# Editing a minibinder against a MobA-like NTP transferase domain

The target was a MobA-like NTP transferase domain-containing protein from Desulfurococcaceae, or possibly one domain of it: MTTSEVVLKMFKIPVCLIMAGGRGSRYGSPSKVVVNVCGKPLIEHVIDVVKPLCGCVVIAISKHTSGFAVITKLCSRLYVECVETLGEDYVEDLSLLIYSLPKPTLVVSGDVFTYTSVIEDFTVKALKTDGDVVTMTILKNGVEELIGISLFKGCGGSWSNIAYDSSKAIDVDTPSDLEIVERLCRQGMLTA

The starting binder had 63 residues: DKFEEEFREFLRKYIKEAFKEIREFIKKFGNDKEAKEEVKEELKEKFGKEQEEDFEEFLELKQ

Computed backbone of the complex, before any changes:
């Protein structure tokens, strides 16, 4: 049994990386990762969704996001580690971090609303799918769009996609996206 | 589980040390495009094989 196989038996994912260093240009500010959804910051929802599946959570922050009090508080939580990146290019920031992290590493954008059951389903499928990187896509009007959720089994190279319907994950880019996510979050609290 | 907690602490320490080294690389090379690809190759070599060996050593010590 390889080291990776033993680690996966204890935790499905040794490390979950949350990318939270961007400017939030389409939303109008970097504050979108700390916007409240059902009274809890969006990035805290992301942490709580992935943490049951991960050994450790890493939050990639930047000069654009590190000044929020919520971020400082989250960075002090047990088994949450923060790393500051430049925050100017998502792919560039990710490429520097991914070499240092144990594989598999789940990468999730800090502005994505989703569910632990969705992440778990994706991870199980992604481990069985060929490719160094397996990426979740969302089907919108017959077009697959990237949602900022990927499982890195290697540092790059080969790539595969797994498509999910648009109800499974929503990236919060606009205030209208926030309205949708608020409604879904409240409905989930009532049916849970 | 005590072994699970020890492994999480190992992960936490490993991640902290790795990020300290990444911060040092970024300071040395900054946003120099020409140096960026060389930095990526150095990081790839440094963390790829060494990371697997460190994890195997940890697991052997906890047998």
């Amino acid at each position: 049994m390889t080291t990776s196989e033993v680690v996966l038996k204890m935790f499905k994912i040794p490390v979950c990386l949350i990318m939270a260093g961007g400017r939030g240009s389409r939303y109008g500010s970097p504050s979108k990762v700390v916007v409240n959804v059902c009274g809890k910051p969006l990035i805290e929802h992301v942490i709580d969704v992935v943490k049951p599946l991960c050994g450790c959570v890493v939050i990639a922050i930047s000069k654009h996001t590190s000044g929020f009090a919520v971020i400082t508080k989250l960075c002090s939580r047990l088994y949450v580690e923060c790393v500051e990146t430049l925050g100017e290019d998502y792919v560039e920031d990710l490429s520097l971090l991914i070499y240092s992290l144990p594989k598999p590493t789940l990468v999730v954008s800090g502005d994505v609303f989703t569910y632990t059951s969705v992440i778990e389903d994706f991870t199980v499928k992604a481990l069985k799918t060929d490719g160094d990187v397996v990426t979740m896509t969302i089907l919108k009007n017959g077009v697959e769009e990237l949602i900022g959720i990927s499982l890195f089994k290697g540092c790059g190279g080969s790539w595969s996609n797994i498509a999910y319907d648009s109800s499974k994950a929503i990236d919060v880019d606009t205030p209208s996206d926030l309205e949708i996510v608020e409604r879904l979050c409240r409905q989930g609290m009532l049916t849970a | 589980d005590k072994f699970e907690e020890e492994f999480r602490e190992f992960l936490r320490k490993y991640i902290k040390e790795a990020f300290k080294e990444i911060r040092e690389f970024i300071k040395k090379f900054g946003n120099d495009k020409e140096a960026k690809e060389e930095v990526k190759e150095e990081l790839k070599e440094k963390f790829g094989k060494e990371q697997e060996e460190d994890f195997e050593e940890f697991l052997e010590l906890k047998q």

The site combined a nonpolar stretch of the target (M10, F11, C56, V58, V83, L97), a helix bearing target Y99 and S100, and an acidic strand residue, target E81. Binder helix 1 laid F7, I15 and F19 along the nonpolar stretch, while helix 2 gathered L43, K44 and F47 around target Y99.

All structures and binding effects here were predicted by a model, and none is an experimental finding. Each step edited the parent sequence, meaning the best design up to that point. Residues belong to the binder unless marked as the target's.

## Step 1: F3R and E52L

The binder was changed by F3R and E52L, and predicted binding was impaired. F3 in helix 1 had rested on target M10, while E52 in helix 2 had grazed target T3. The variant could not be placed reliably, so the loss of a nonpolar contact at position 3 was only a possible cause. Both edits were dropped.

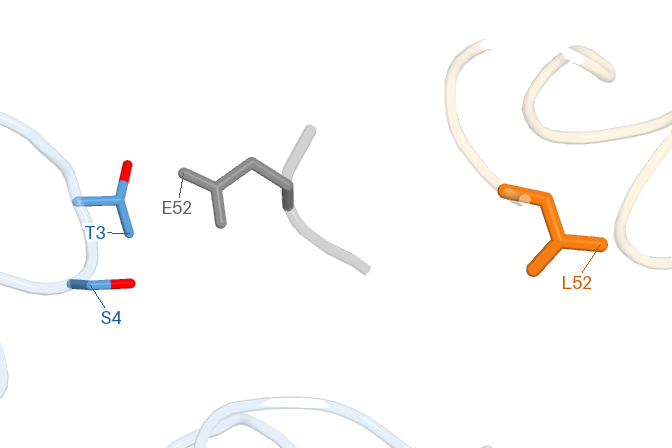
E52L near target T3 and S4, with the variant laid onto the earlier pose, the old side chain gray, the new one orange and target residues blue. Throughout, dashed lines are the polar contacts of just the one model drawn; the description keeps to bonds found in a majority of the models.

## Step 2: R8Y, K16R and F47H

With R8Y, K16R and F47H, predicted affinity stayed about where it was. In helix 1, Y8 formed hydrogen bonds to target E81 and the target Y79 backbone, and R16 added a salt bridge to target E81. In helix 2, H47 lost the contact F47 had made with target Y99. Gains and losses may have cancelled, and the parent sequence stood.

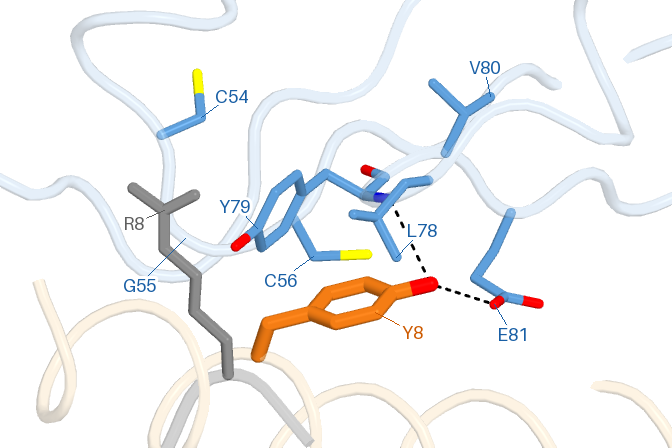
R8Y beside target C56, L78, Y79 and E81.

## Step 3: E4D

When E4D was present, the binder's modelled grip held about steady. E4 had lain against target F11, and aspartate offered the same charge on a shorter chain. Its contacts remained unknown because the pose was uncertain. The edit was not kept.

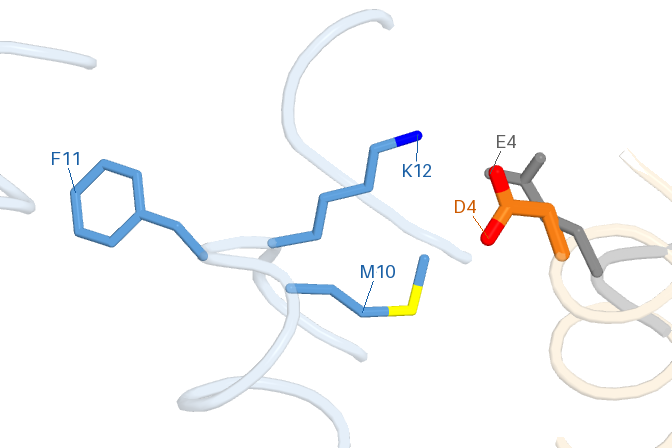
E4D near target M10, F11 and K12.

## Step 4: F7Q and L11F

Helix 1 received F7Q and L11F, and computed binding suffered. F7 had nestled among target V7, M10 and F11, while L11 had only brushed target P14, G55 and P102. No dependable pose emerged. Polar glutamine may have suited the greasy patch poorly, or a ring at position 11 may have crowded it. Neither was retained.

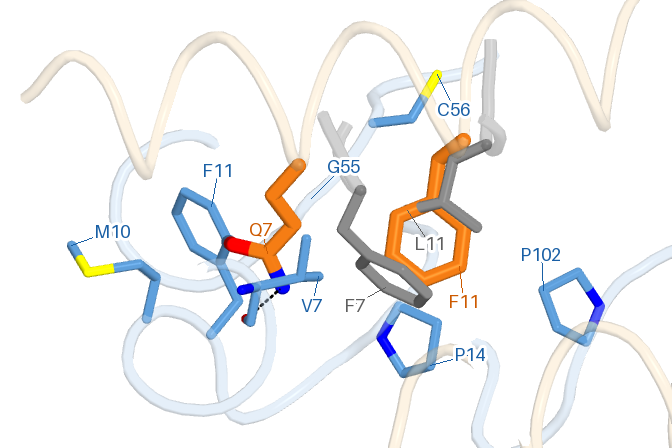
F7Q and L11F with target V7, M10, F11 and P14.

## Step 5: F3L and F19T

With F3L and F19T, computed affinity was roughly unchanged. F3 had touched target M10, and F19 had covered target V58, V83, L97 and L101. The variant's placement was unsure, so contacts could not explain why losing both rings cost so little. The parent sequence remained.

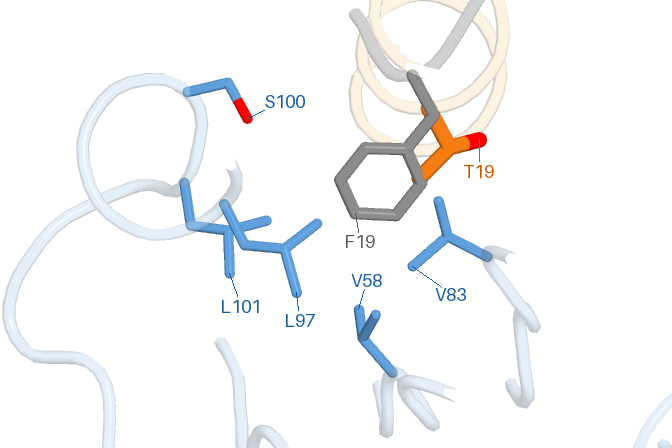
F19T facing target V58, V83, L97 and L101.

## Step 6: F19L and K36R

Once F19L and K36R were present, the predicted hold on the target tightened. The smaller L19 kept target V58 and V83 but no longer reached target L97 or L101. In helix 2, K36 had scarcely met target E92, whereas R36 formed a salt bridge with it and leaned on target L86. That charge pair plausibly helped, although neither edit was tested alone. Both were carried forward.

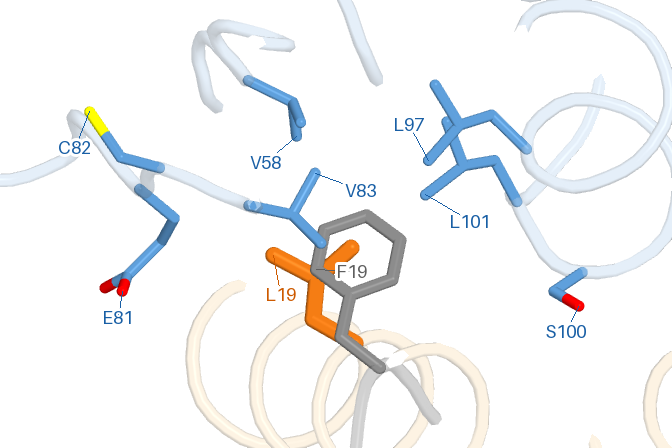
F19L among target V58, V83, L97 and L101.

## Step 7: K16R and L19F

The binder was altered by K16R and L19F, and weaker predicted binding followed. R16 turned a simple contact with target E81 into a salt bridge, and F19 regained target L97 and L101. However, the binder shifted, parting R8 from target Y79 and Y14 from target P102. The movement may have outweighed the local gains, and the pair was discarded.

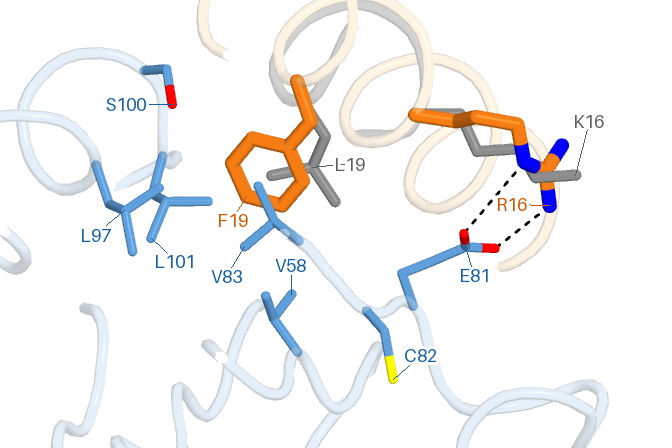
K16R and L19F with target V58, E81, V83 and L101.

## Step 8: E50V

With E50V, modelled affinity stayed about level. Neither glutamate nor valine at this helix 2 position touched the target consistently, which fitted the result. A salt bridge appeared between K40 and target E92 without evident benefit. The edit was set aside.

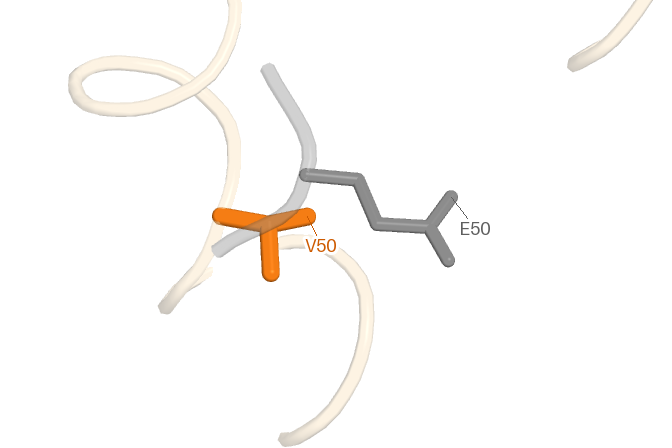
E50V, with no target residue close enough to draw.

## Step 9: R8A and F55K

When R8A and F55K were present, the predicted hold loosened sharply. R8 had hydrogen-bonded to the backbone of target C54 and G55 and lain against target F11 and Y79, while F55 in helix 2 had met target T3. Alanine's side chain cannot make such bonds, and lysine put a charge in place of a ring. Either could have hurt, but there was no trustworthy pose to consult. Both were rejected.

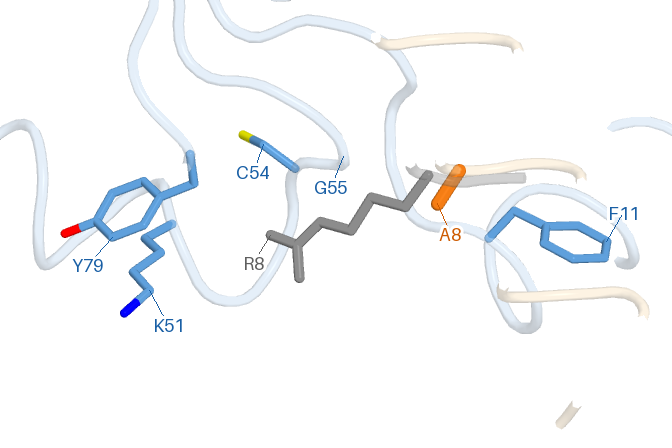
R8A near target F11, C54, G55 and Y79.

## Step 10: R12K and A18L

Helix 1 was changed by R12K and A18L, and predicted binding was severely impaired. R12 had rested on target Y79 and paired with target E81, while A18 had skimmed target S100. The model found no convincing placement. Lysine may have been a poor substitute for arginine's broad, flat charged group, or leucine may have lacked room. The parent sequence was kept.

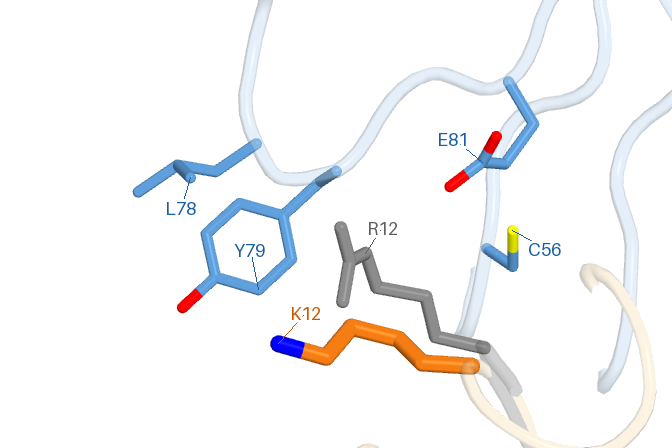
R12K beside target L78, Y79 and E81.

## Step 11: D54F

With D54F, the predicted affinity of the binder for the target rose. Neither side chain at this helix 2 position made a lasting target contact, so the benefit was probably indirect. The binder resettled, bringing L11 against target F11 and adding hydrogen bonds from K40 to target S95 and between the backbones of Q51 and target K103. D54F joined the parent sequence.

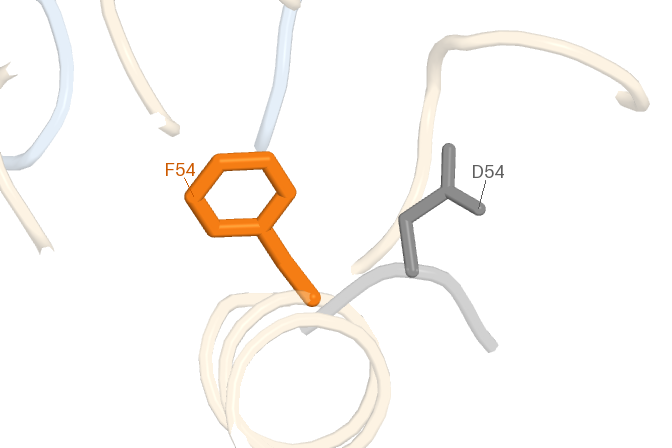
D54F, with the old binder laid onto the new pose and no target residue near enough to draw.

## Step 12: L11T, K16R and Q51T

Once L11T, K16R and Q51T were in place, the modelled grip tightened. Position 11 kept target P14 and exchanged target F11 for target G55, while R16 added a salt bridge to target E81. In helix 2, T51 gave up glutamine's contact with target P14 but lay against target K103 and P104, still hydrogen-bonding to the former's backbone. The credit could not be divided, and all three were adopted.

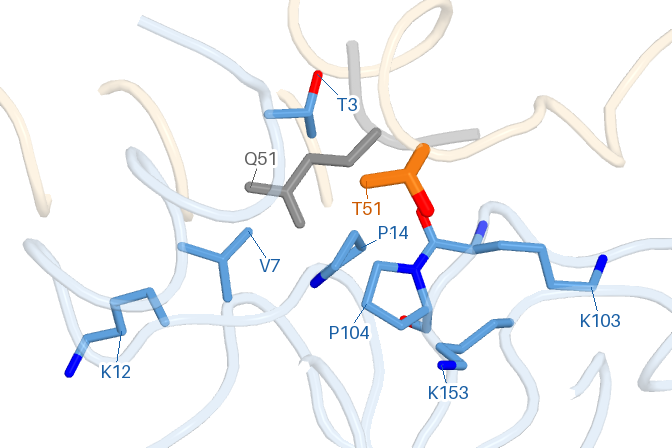
Q51T with target P14, K103 and P104.

## Step 13: I22P and R23K

The binder took on I22P and R23K, and a large loss in computed binding followed. Position 22 still touched target S100, but proline lacks the backbone hydrogen that a helix relies on and may have distorted helix 1. K23 rested on target V83, without the hydrogen bond R23 had made to the target C82 backbone. Neither edit went forward.

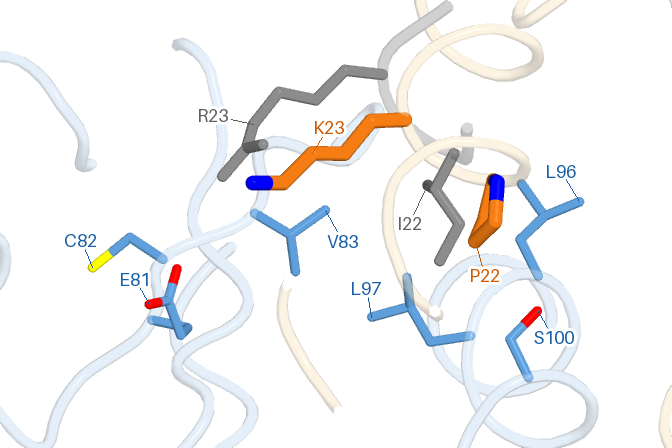
I22P and R23K near target C82, V83 and S100.

## Step 14: L43V

With L43V, predicted affinity fell. L43 in helix 2 had pressed against target S100, whereas the shorter valine hardly reached target Y99 or S100. A salt bridge from K33 to target E92 also disappeared. Reduced reach, perhaps with valine's weaker preference for helices, was a likely cause. Leucine stayed.

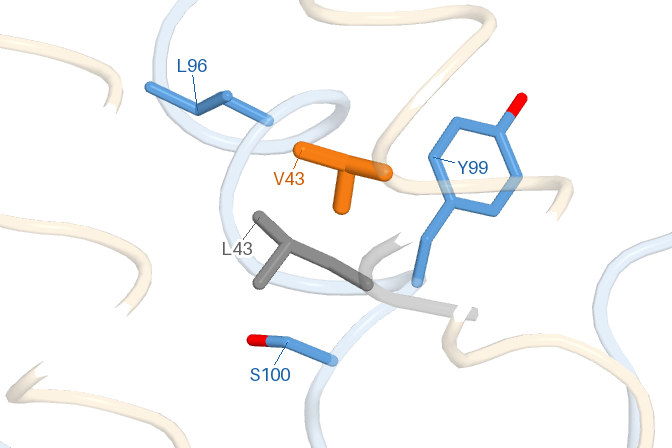
L43V facing target L96, Y99 and S100.

## Step 15: K40Q and E52Y

When K40Q and E52Y were present, the computed hold loosened greatly. K40 in helix 2 had hydrogen-bonded to target S95 and stretched along target L96 and Y99, but Q40 met only target E92. Position 52 moved from target T3 to target V91 as the binder changed position. Either edit might have driven that rearrangement, and both were dropped.

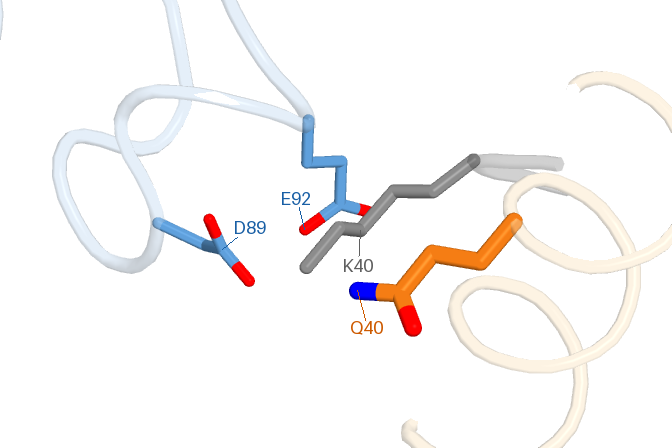
K40Q near target D89 and E92, with the old binder laid onto the new pose.

## Step 16: L19F and E50V

The binder was changed by L19F and E50V, and predicted binding was enhanced. F19 kept target V58 and V83 and added target L101. E50 had only flickering contact around target K103, whereas V50 settled onto target S100, L101 and P102. Valine had found no steady partner in step 8, so the intervening edits may have brought this surface within reach. Both edits were kept, their separate shares unknown.

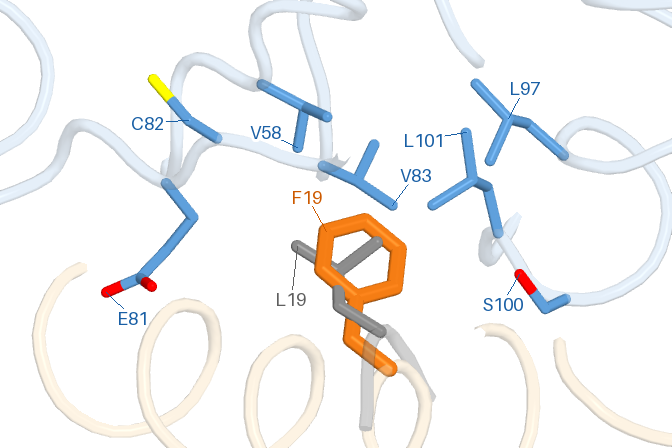
L19F among target V58, V83 and L101.

## The final design

Step 16 gave the best design, predicted to bind far better than the start and modelled with a confident interface. It carried L11T, K16R, K36R, E50V, Q51T and D54F, with position 19 back at phenylalanine.

Final sequence: DKFEEEFREFTRKYIREAFKEIREFIKKFGNDKEAREEVKEELKEKFGKVTEEFFEEFLELKQ

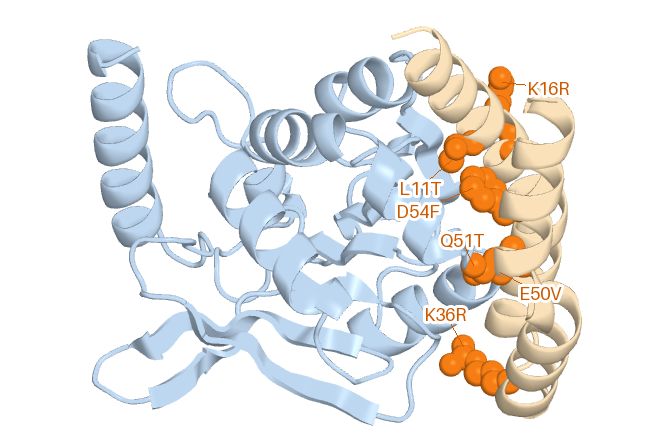
The whole final complex, with the target pale blue, the binder pale orange and side chains that differ from the start as orange spheres.

## What the predictions favored

The predictions favored a nonpolar face spread over both helices. On helix 1, F7 covered target M10 and P14, I15 met target V15, and position 19 sat on target V58 and V83, where the choice of leucine or phenylalanine appeared to depend on context. On helix 2, L43 and F47 flanked target Y99, while V50 and F54 ended up against target P102.

Around that face, the preferred design used arginines: R12 and R16 for target E81, R36 for target E92, and R8 and R23 for the target's backbone. Small threonines fitted at positions 11 and 51. Most of these choices were judged in combination, and D54F was the only gain isolated to one edit.

The predictions argued against shortening L43 and, on the evidence of paired edits, against proline within helix 1 or the replacements F7Q, R8A, R12K, K40Q and F55K. An added salt bridge did not guarantee a predicted gain, since R16 formed one in neutral, weaker and stronger variants alike.